The surface covered by this antibody Fv was a largely helical patch on a GntR family transcriptional regulator, where small side chains and exposed backbone lay among positively charged arginine and lysine residues. All structures and binding effects described here were computed, and would need confirming by experiment.

Target sequence: MSTQISVDLEAATAPYEQIRSQIASLINLGELVAGSKLPTVRALATDLGVAAGTVARAYKELEAEGLISSRRRAGTIVNELSEPVDAHEDLVAAVDHLWELAAAQHVDAATLKALVARRER

Starting Fv: VH: EVQLVQSGAEVKKPGESLKISCKGSGYTFTDHWIGWVRQMPGKGLEWMGIILAGNSLIRYSPSFQGQVTISADKSITTAYLQWSSLKASDTAMYYCARGDKDIGPVVFHLWGQGTLVTVSS VL: DIVMTQTPLSSPVTLGQPASISCRSSQSLLEYEGLTFLSWLQQRPGQPPRLLIYEVSNRFSGVPDRFSGSGAGTDFTLKISRVEAEDVGVYYCMQDDDLPLTFGGGTKVEIK

Backbone model:
Amino acid sequence: MSTQISVDLEAATAPYEQIRSQIASLINLGELVAGSKLPTVRALATDLGVAAGTVARAYKELEAEGLISSRRRAGTIVNELSEPVDAHEDLVAAVDHLWELAAAQHVDAATLKALVARRER
Amino acid sequence: EVQLVQSGAEVKKPGESLKISCKGSGYTFTDHWIGWVRQMPGKGLEWMGIILAGNSLIRYSPSFQGQVTISADKSITTAYLQWSSLKASDTAMYYCARGDKDIGPVVFHLWGQGTLVTVSS
Amino acid sequence: DIVMTQTPLSSPVTLGQPASISCRSSQSLLEYEGLTFLSWLQQRPGQPPRLLIYEVSNRFSGVPDRFSGSGAGTDFTLKISRVEAEDVGVYYCMQDDDLPLTFGGGTKVEIK
């Protein structure tokens, strides 16, 4: 899990929000499945090199969003999603195809991301 | 014996480079964050940054980003703080300190003896 | 950045009497699962800092029980129940609620 998350202290987005949004994305896209354990606050803070309060704030917000729960001996657990992960399989497949087209047309990652952002509704 | 031993006091002129060291012993060096803390004469403490020696992940305080270089050499269990061009305002005591994995990576429970750096013409 | 403000700047105390040091943060420090990430350090004259208290009230190993911490939100206190000669020095609060790590400006405890 720590290798799937990164923190950029120079970005405009607060470090706790960077952590929160990345974990939320992993959960909502099915990369962290229901019942998975998250690292402890201290373990993740150690792995990321951030203050313990930064991770705790991210976890508190994820819990308020209903994405995770704290359990006494079980630790912090990913909750069941209100919408099944397979409801997004078509979206994931479309994104995979988009990357295939970008590679075939020699479009770099930054350009592709900018194109997607410009098409935001 | 778990300890951090810092290099000796330095007297330098403005514009000179400097690299001071912090050698850890008696513990698994690569498992812990090492932080650097500045104390200007008669002043309080300022966090400069931290490094995880095992993978050289580095976090700088915004106030010190670009002003110093933090590094480590795990083969000799040593962390470093380095200036390319010293200023008179760099005159201070510099401490290295180690975080505790069970309390938090930046809750410094073990401190070096300090390295006094004096920069004057 | 979270600014940590300590009062008093200096606390002269008679041996055997209590001392009380205040630390105020510029924003409320998070409480999560009963934890708030506020620590206290002691720096004796000519020595490096030493961890006394972490998570508001937890004494670090080897710290005498005359040291106690309390507080929540923006207001935190370190108390020394009976000041001893070896307690002379400067005391700092520190937050690890958010980066950058920040310290209070220090409170000098001295024997009068």
């Amino acid at each position: 899990m720590s290798t799937q998350i990164s923190v950029d202290l120079e970005a405009a987005t607060a470090p706790y929000e960077q952590i929160r949004s990345q974990i939320a994305s992993l959960i909502n896209l099915g990369e962290l499945v229901a019942g998975s354990k998250l690292p402890t606050v201290r373990a993740l803070a150690t792995d990321l090199g951030v203050a313990a309060g930064t991770v705790a704030r991210a976890y508190k917000e994820l819990e308020a969003e209903g994405l995770i729960s704290s359990r006494r001996r079980a630790g912090t657990i990913v909750n069941e999603l209100s919408e099944p992960v397979d409801a997004h399989e078509d979206l994931v497949a479309a994104v995979d195809h988009l990357w295939e087209l970008a590679a075939a047309q020699h479009v770099d990652a930054a350009t592709l991301k900018a194109l997607v952002a410009r098409r935001e509704r | 014996e778990v300890q951090l031993v810092q290099s000796g006091a330095e007297v330098k002129k403005p514009g000179e480079s400097l690299k001071i060291s912090c050698k850890g012993s008696g513990y698994t060096f690569t498992d812990h964050w090492i932080g650097w803390v500045r104390q200007m004469p008669g002043k309080g403490l300022e966090w400069m940054g931290i490094i995880l020696a095992g993978n050289s992940l580095i976090r700088y305080s915004p106030s010190f980003q670009g002003q110093v270089t933090i590094s480590a050499d795990k083969s000799i269990t040593t962390a470093y703080l380095q200036w390319s061009s010293l200023k008179a305002s760099d005159t201070a005591m510099y401490y290295c300190a180690r975080g505790d994995k069970d309390i938090g990576p930046v809750v410094f429970h073990l401190w070096g003896q300090g390295t006094l750096v004096t920069v004057s013409s | 950045d979270i600014v940590m403000t300590q009062t008093p700047l200096s606390s002269p105390v008679t041996l055997g009497q209590p001392a009380s040091i205040s630390c105020r943060s510029s924003q409320s420090l998070l409480e999560y699962e009963g934890l708030t990430f506020l620590s206290w350090l002691q720096q004796r004259p000519g020595q490096p800092p030493r961890l006394l208290i972490y998570e508001v009230s937890n004494r670090f190993s080897g710290v005498p029980d005359r040291f106690s911490g309390s507080g929540a939100g923006t207001d935190f206190t370190l108390k020394i129940s009976r000041v001893e000669a070896e307690d002379v020095g400067v005391y700092y609060c520190m937050q690890d609620d958010d980066l950058p790590l920040t310290f209070g400006g220090g409170t000098k405890v001295e024997i009068k």

Numbering runs sequentially along each chain, not by an antibody scheme. Binder residues are marked VH or VL, and unmarked residues belong to the target. Each trial was compared with the baseline, the best design up to that point.

The first trial, VL Phe37Pro, replaced a CDR-L1 ring that rested on Ala52, Gly53 and Ala56. With this mutation, predicted binding weakened. The variant could not be placed reliably on the target. Small residues leave a shallow surface that a broad ring can cover, and proline probably lacked the reach.

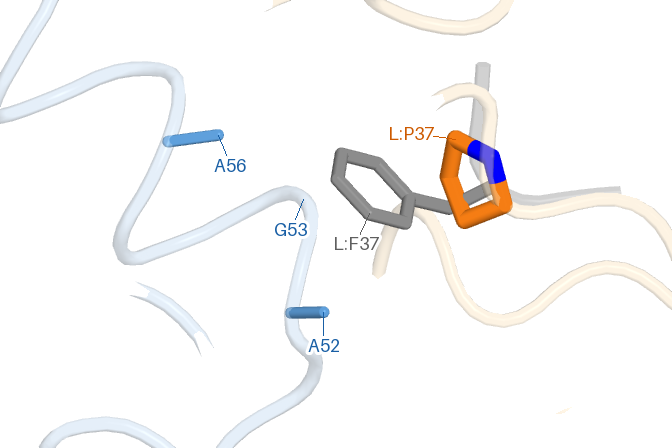
VL Phe37Pro with target Ala52, Gly53 and Ala56, showing the old side chain in gray, the new one in orange and target residues in blue. These views use one predicted model apiece and draw its polar contacts as dashes; the text follows the consensus of the predictions, so the two can differ.

VL Asp96Trp changed a CDR-L3 residue whose backbone hydrogen-bonded to the backbone of Ala52 and Gly53. The modelled interaction with the target suffered badly. No dependable binding geometry emerged. Backbone pairing demands a close approach, which a bulky indole may have prevented.

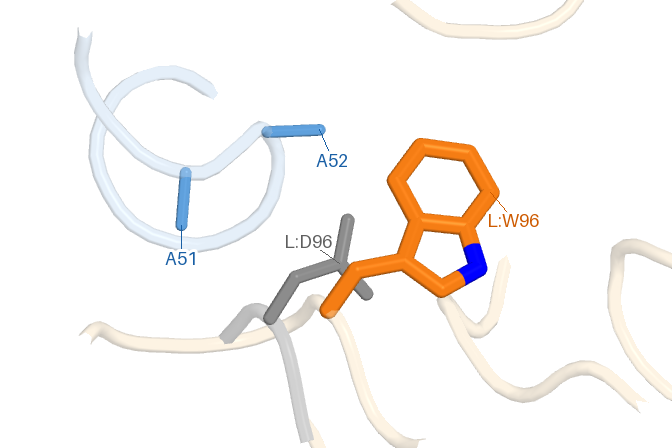
VL Asp96Trp with target Ala51 and Ala52.

VL Glu33His/Glu55Asp/Asp96Trp combined that mutation with two others. VL Glu33 had hydrogen-bonded to Ser70 while lying near the like-charged Glu63, and VL Glu55, in CDR-L2, had formed a salt bridge with Arg42. Calculations indicated that the trio strongly disfavored complex formation. Its contacts could not be assigned with confidence. The tryptophan alone could have explained the loss, so little was learned about its companions.

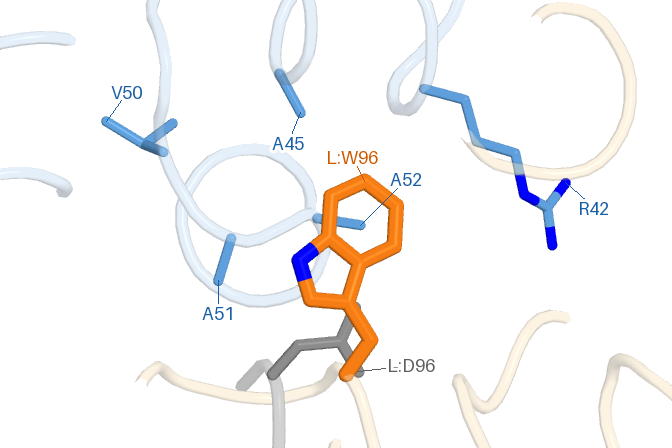
VL Asp96Trp in the triple variant, with target Arg42, Ala45, Val50, Ala51 and Ala52.

VL Phe37Glu put an acid in place of the ring over Ala52, Gly53 and Ala56. The modelled complex seemed far more loosely bound, and its arrangement was uncertain. Like proline, glutamate gave up the aromatic surface, and it probably added the cost of bringing a charge against a nonpolar patch.

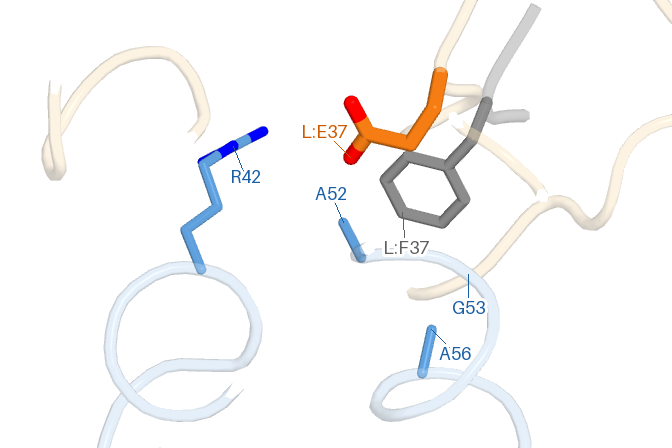
VL Phe37Glu with target Arg42, Ala52, Gly53 and Ala56.

VH Leu57Asn altered a CDR-H2 residue that only grazed Asp47 and Leu48. The mutation was expected to leave affinity about intact, and the baseline was kept. Asparagine made no lasting target contact, suggesting that the leucine's light touch had contributed little.

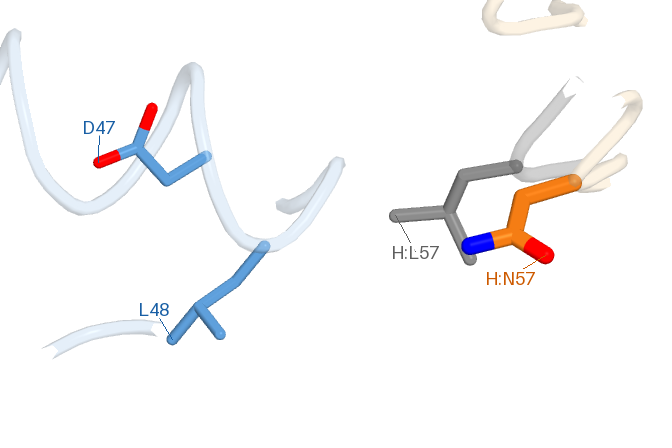
VH Leu57Asn with target Asp47 and Leu48.

The next trial joined VH Leu57Ile/Lys101Glu with VL Asp97Glu. VH Leu57 had skimmed Asp47 and Leu48, and VH Lys101, in CDR-H3, had brushed Thr46. In CDR-L3, VL Asp97 had paired its backbone with that of Thr54 and formed a salt bridge with Arg57. The variant's predicted bond with the target was about as strong as the baseline's, and it was not adopted. VH Ile57 had no stable contact, while VH Glu101 just reached Arg42. VL Glu97 kept the aspartate's interactions, adding contact with Gly53 and a backbone hydrogen bond to Thr54.

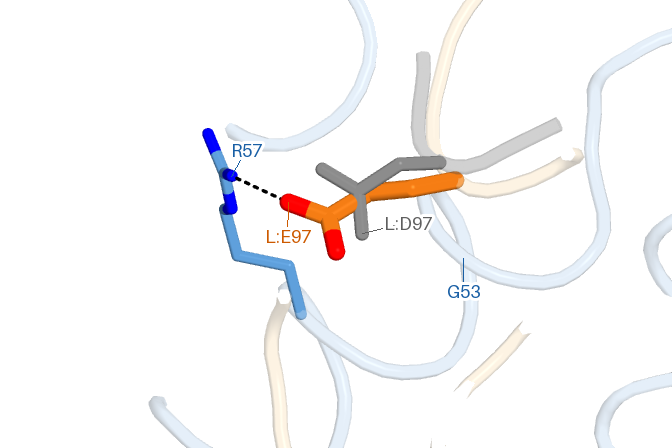
VL Asp97Glu in the triple variant, with target Gly53 and Arg57.

VL Asp97Glu was then tried alone, lengthening the acid that engaged Thr54 and Arg57. Predicted binding held steady, leaving the baseline unchanged. Glutamate made the same contacts as in the combination, and VL Glu33 settled against Ser70. Either acid apparently met the need for backbone pairing and a countercharge, and the added contacts brought no clear benefit.

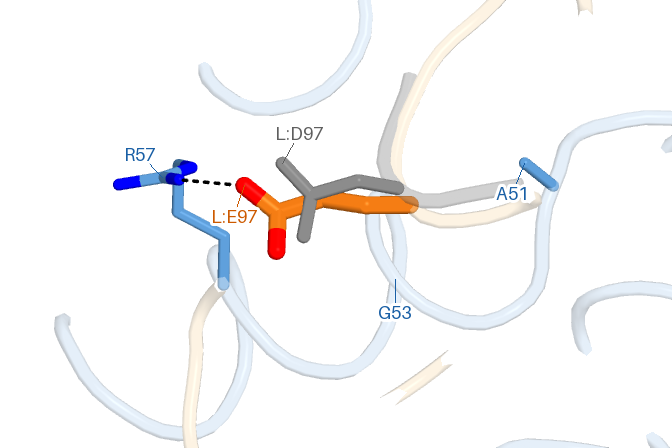
VL Asp97Glu with target Ala51, Gly53 and Arg57.

VH Leu52Asn changed a CDR-H2 residue with no persistent target contact. The computed interaction benefited greatly, and this variant became the baseline. Asparagine made no steady contact either, but other residues shifted: VH Trp33 met Leu48, VH Pro105 met Gly49, and the VH Lys101 backbone hydrogen-bonded to Thr46. The backbone bond from VH Asp102 to Arg42 was lost. The effect was probably indirect, with a smaller, polar residue letting the VH loops sit differently.

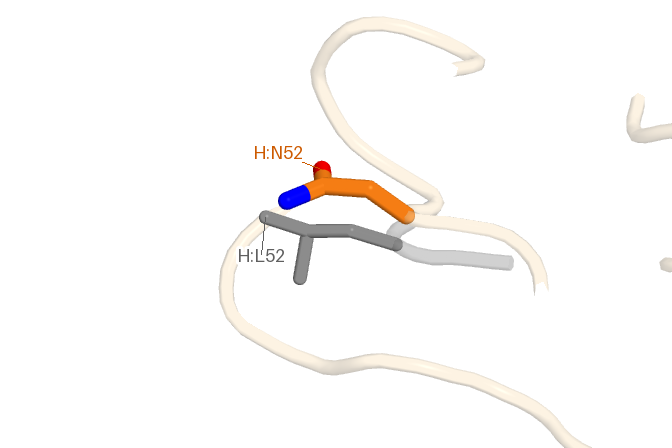
VH Leu52Asn, with no target residue close enough to be drawn.

VL Tyr32Trp enlarged a CDR-L1 ring that lay against Val41, Ala56, Tyr59 and Lys60 and hydrogen-bonded to Ser70. Calculations indicated that it disfavored complex formation. Tryptophan kept the packing partners and also touched Glu63 and Ser70, but without the hydrogen bond. Backbone bonds from VL Glu31 to Lys60 and VH Lys101 to Thr46 disappeared, the latter giving way to simple packing, and VH Pro105 left Gly49. The larger ring may have nudged the interface out of alignment.

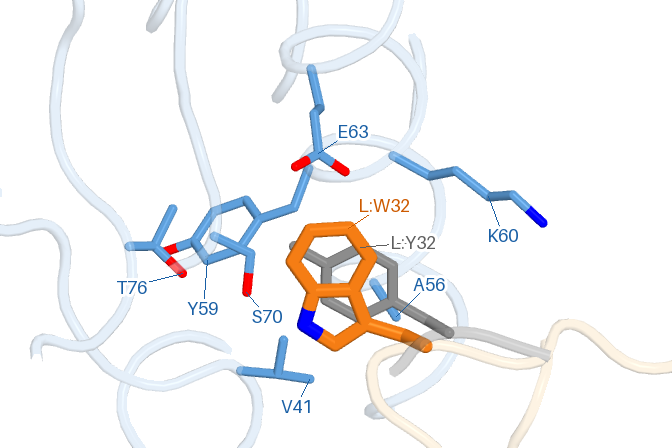
VL Tyr32Trp with target Val41, Ala56, Tyr59, Lys60, Glu63, Ser70 and Thr76.

VL Tyr32Asp exchanged the same ring, with its broad packing and bond to Ser70, for a short acid. The modelled complex seemed much more loosely bound. No trustworthy placement was obtained. Aspartate presumably left the ring's site unfilled and may have been repelled by Glu63. Together, the two substitutions suggested a site closely matched to tyrosine.

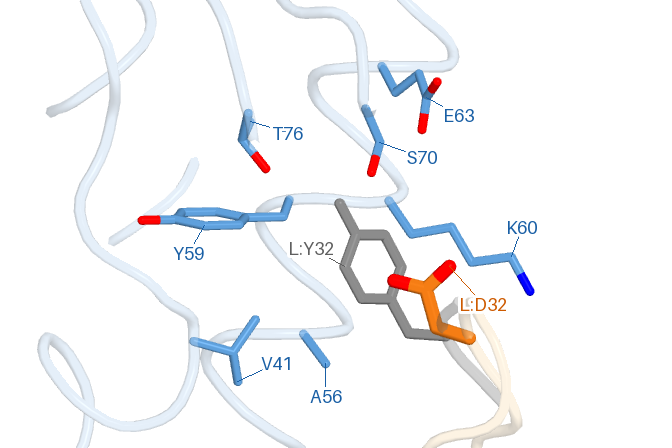
VL Tyr32Asp with target Val41, Ala56, Tyr59, Lys60, Glu63, Ser70 and Thr76.

VH Ile103Leu reshaped a CDR-H3 residue that, in this baseline, only brushed Arg42 and Ala52. It was expected to raise affinity and was carried forward. Leucine lay against Arg42 and hydrogen-bonded to it through its own backbone. VL Glu55 also packed against Arg42, although VH Lys101 lost its bond to Thr46. Moving the side-chain branch away from the backbone probably let the loop fit the arginine more snugly.

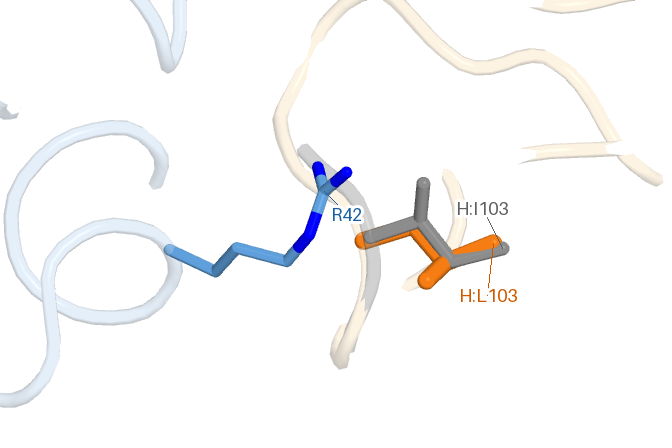
VH Ile103Leu with target Arg42.

VH Ala53Pro introduced a rigid residue at a CDR-H2 position lacking steady target contact. The predicted bond with the target was about as strong as in the baseline, which was retained. Proline likewise did not engage the target, and the loop seemed to accept the constraint without profiting from it.

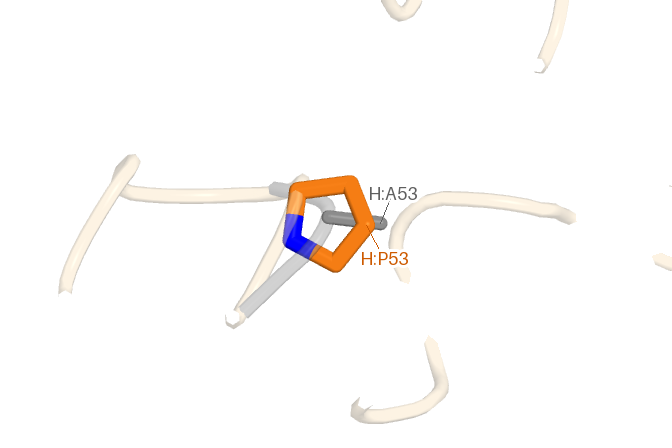
VH Ala53Pro, with no target residue near enough to be shown.

VH Leu57Phe placed a ring where leucine now grazed only Leu48. With this mutation, computed binding weakened. Phenylalanine found no stable partner, though VH Arg59 gained contact with Gly49. These contacts did not explain the loss. Since asparagine and, in a combination, isoleucine had been tolerated earlier, the ring's bulk may have been responsible.

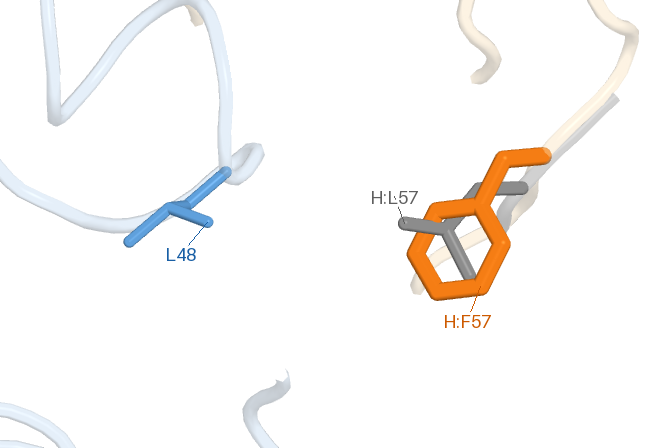
VH Leu57Phe with target Leu48.

VH His109Gly removed a CDR-H3 side chain that had no regular contact with the target. The predicted interaction was essentially unaffected, so the baseline stood. Glycine also stayed clear of the target. VH Arg59 gained contact with Gly49, while VL Tyr32 lost its hydrogen bond to Ser70 and VL Glu55 its packing against Arg42. These shifts may have been minor or may have cancelled out.

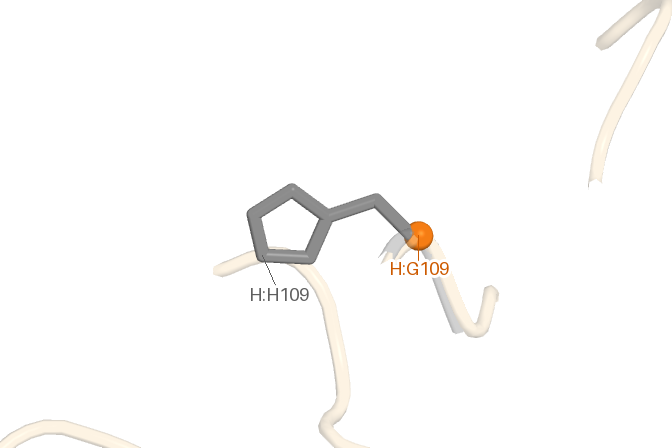
VH His109Gly, with no target residue within drawing range.

VH Val107Asp put an acid at a CDR-H3 position that lightly touched Arg42. Calculations indicated that it disfavored complex formation. Aspartate did form a salt bridge with Arg42. In addition, VL Phe37 reached Val41, and VL Asp96 gained contact with Ala51 and a hydrogen bond to the Ala52 backbone. However, VH Leu103 no longer packed against Arg42. The new ion pair probably failed to repay that loss and the cost of stripping water from a carboxylate.

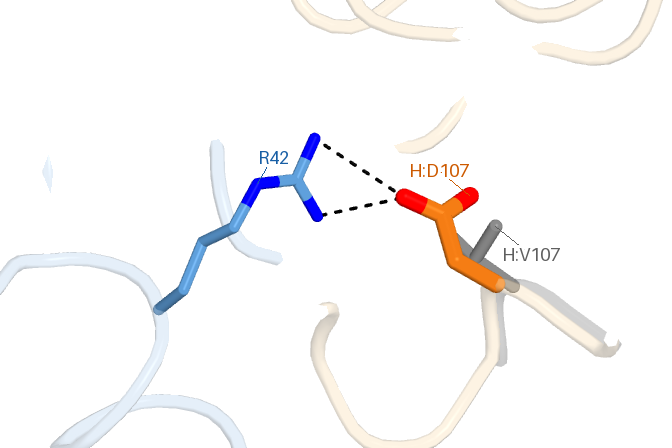
VH Val107Asp with target Arg42.

VH His109Gly was combined with VL Leu35Lys/Leu101Val, changing positions in CDR-H3, CDR-L1 and CDR-L3 that all lacked steady target contact. The modelled complex seemed more tightly bound, and all three mutations were kept. None of the new residues engaged the target steadily. Elsewhere, VH Trp33 gained packing with Thr46, VH Arg59 with Gly49, and VL Leu30 with Lys60. VL Glu33 no longer lay close to Glu63, while VL Tyr32 lost its bond to Ser70. Better seating and less repulsion may explain the gain. VH His109Gly had been neutral alone, so at least one VL mutation probably mattered, but neither could be singled out.

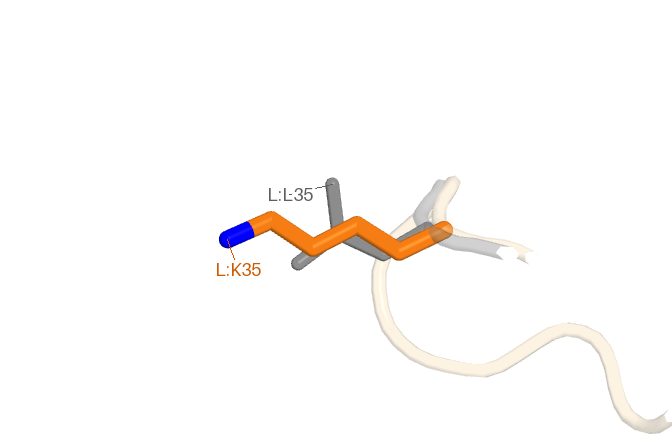
VL Leu35Lys in the triple variant, with no target residue close enough to be drawn.

The best design overall carried VH Leu52Asn/Ile103Leu/His109Gly and VL Leu35Lys/Leu101Val. It was predicted to bind far better than the starting Fv, with a confidently modelled interface.

Final Fv: VH: EVQLVQSGAEVKKPGESLKISCKGSGYTFTDHWIGWVRQMPGKGLEWMGIINAGNSLIRYSPSFQGQVTISADKSITTAYLQWSSLKASDTAMYYCARGDKDLGPVVFGLWGQGTLVTVSS VL: DIVMTQTPLSSPVTLGQPASISCRSSQSLLEYEGKTFLSWLQQRPGQPPRLLIYEVSNRFSGVPDRFSGSGAGTDFTLKISRVEAEDVGVYYCMQDDDLPVTFGGGTKVEIK

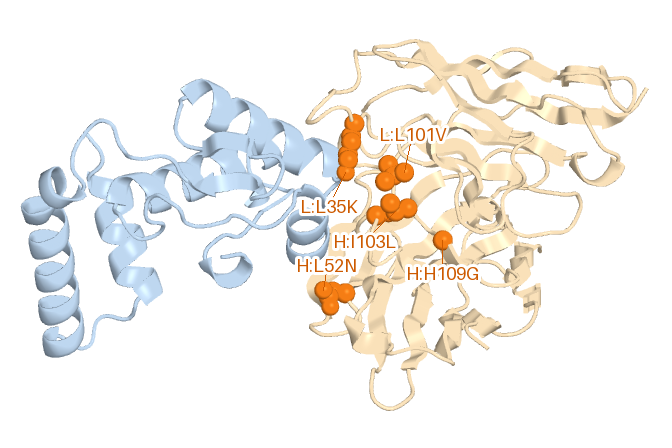
The whole final complex, with the target in pale blue, the binder in pale orange and side chains that differ from the start as orange spheres.

Against this target, the predictions favored aromatic residues in CDR-L1: phenylalanine at VL 37 over Ala52, Gly53 and Ala56, and tyrosine at VL 32 against Val41, Ala56, Tyr59 and Lys60. The tyrosine's fit appeared to matter more than its hydrogen bond, which the best design lacked. They also favored keeping CDR-L3 paired with the target backbone from Ala52 to Thr54, with aspartate at VL 96 and either acid at VL 97 facing Arg57.

Arg42 was best served by leucine at VH 103 alongside the salt bridge from VL Glu55. VH Trp33, VH Arg59 and VH Pro105 covered the stretch from Ala45 to Gly49, though none was varied. Away from direct contact, the predictions strongly preferred asparagine to leucine at VH 52. They argued against replacing either CDR-L1 ring with an acid, against proline at VL 37, against added bulk at VL 32, VL 96 or VH 57, and against aspartate at VH 107, even though it offered a salt bridge.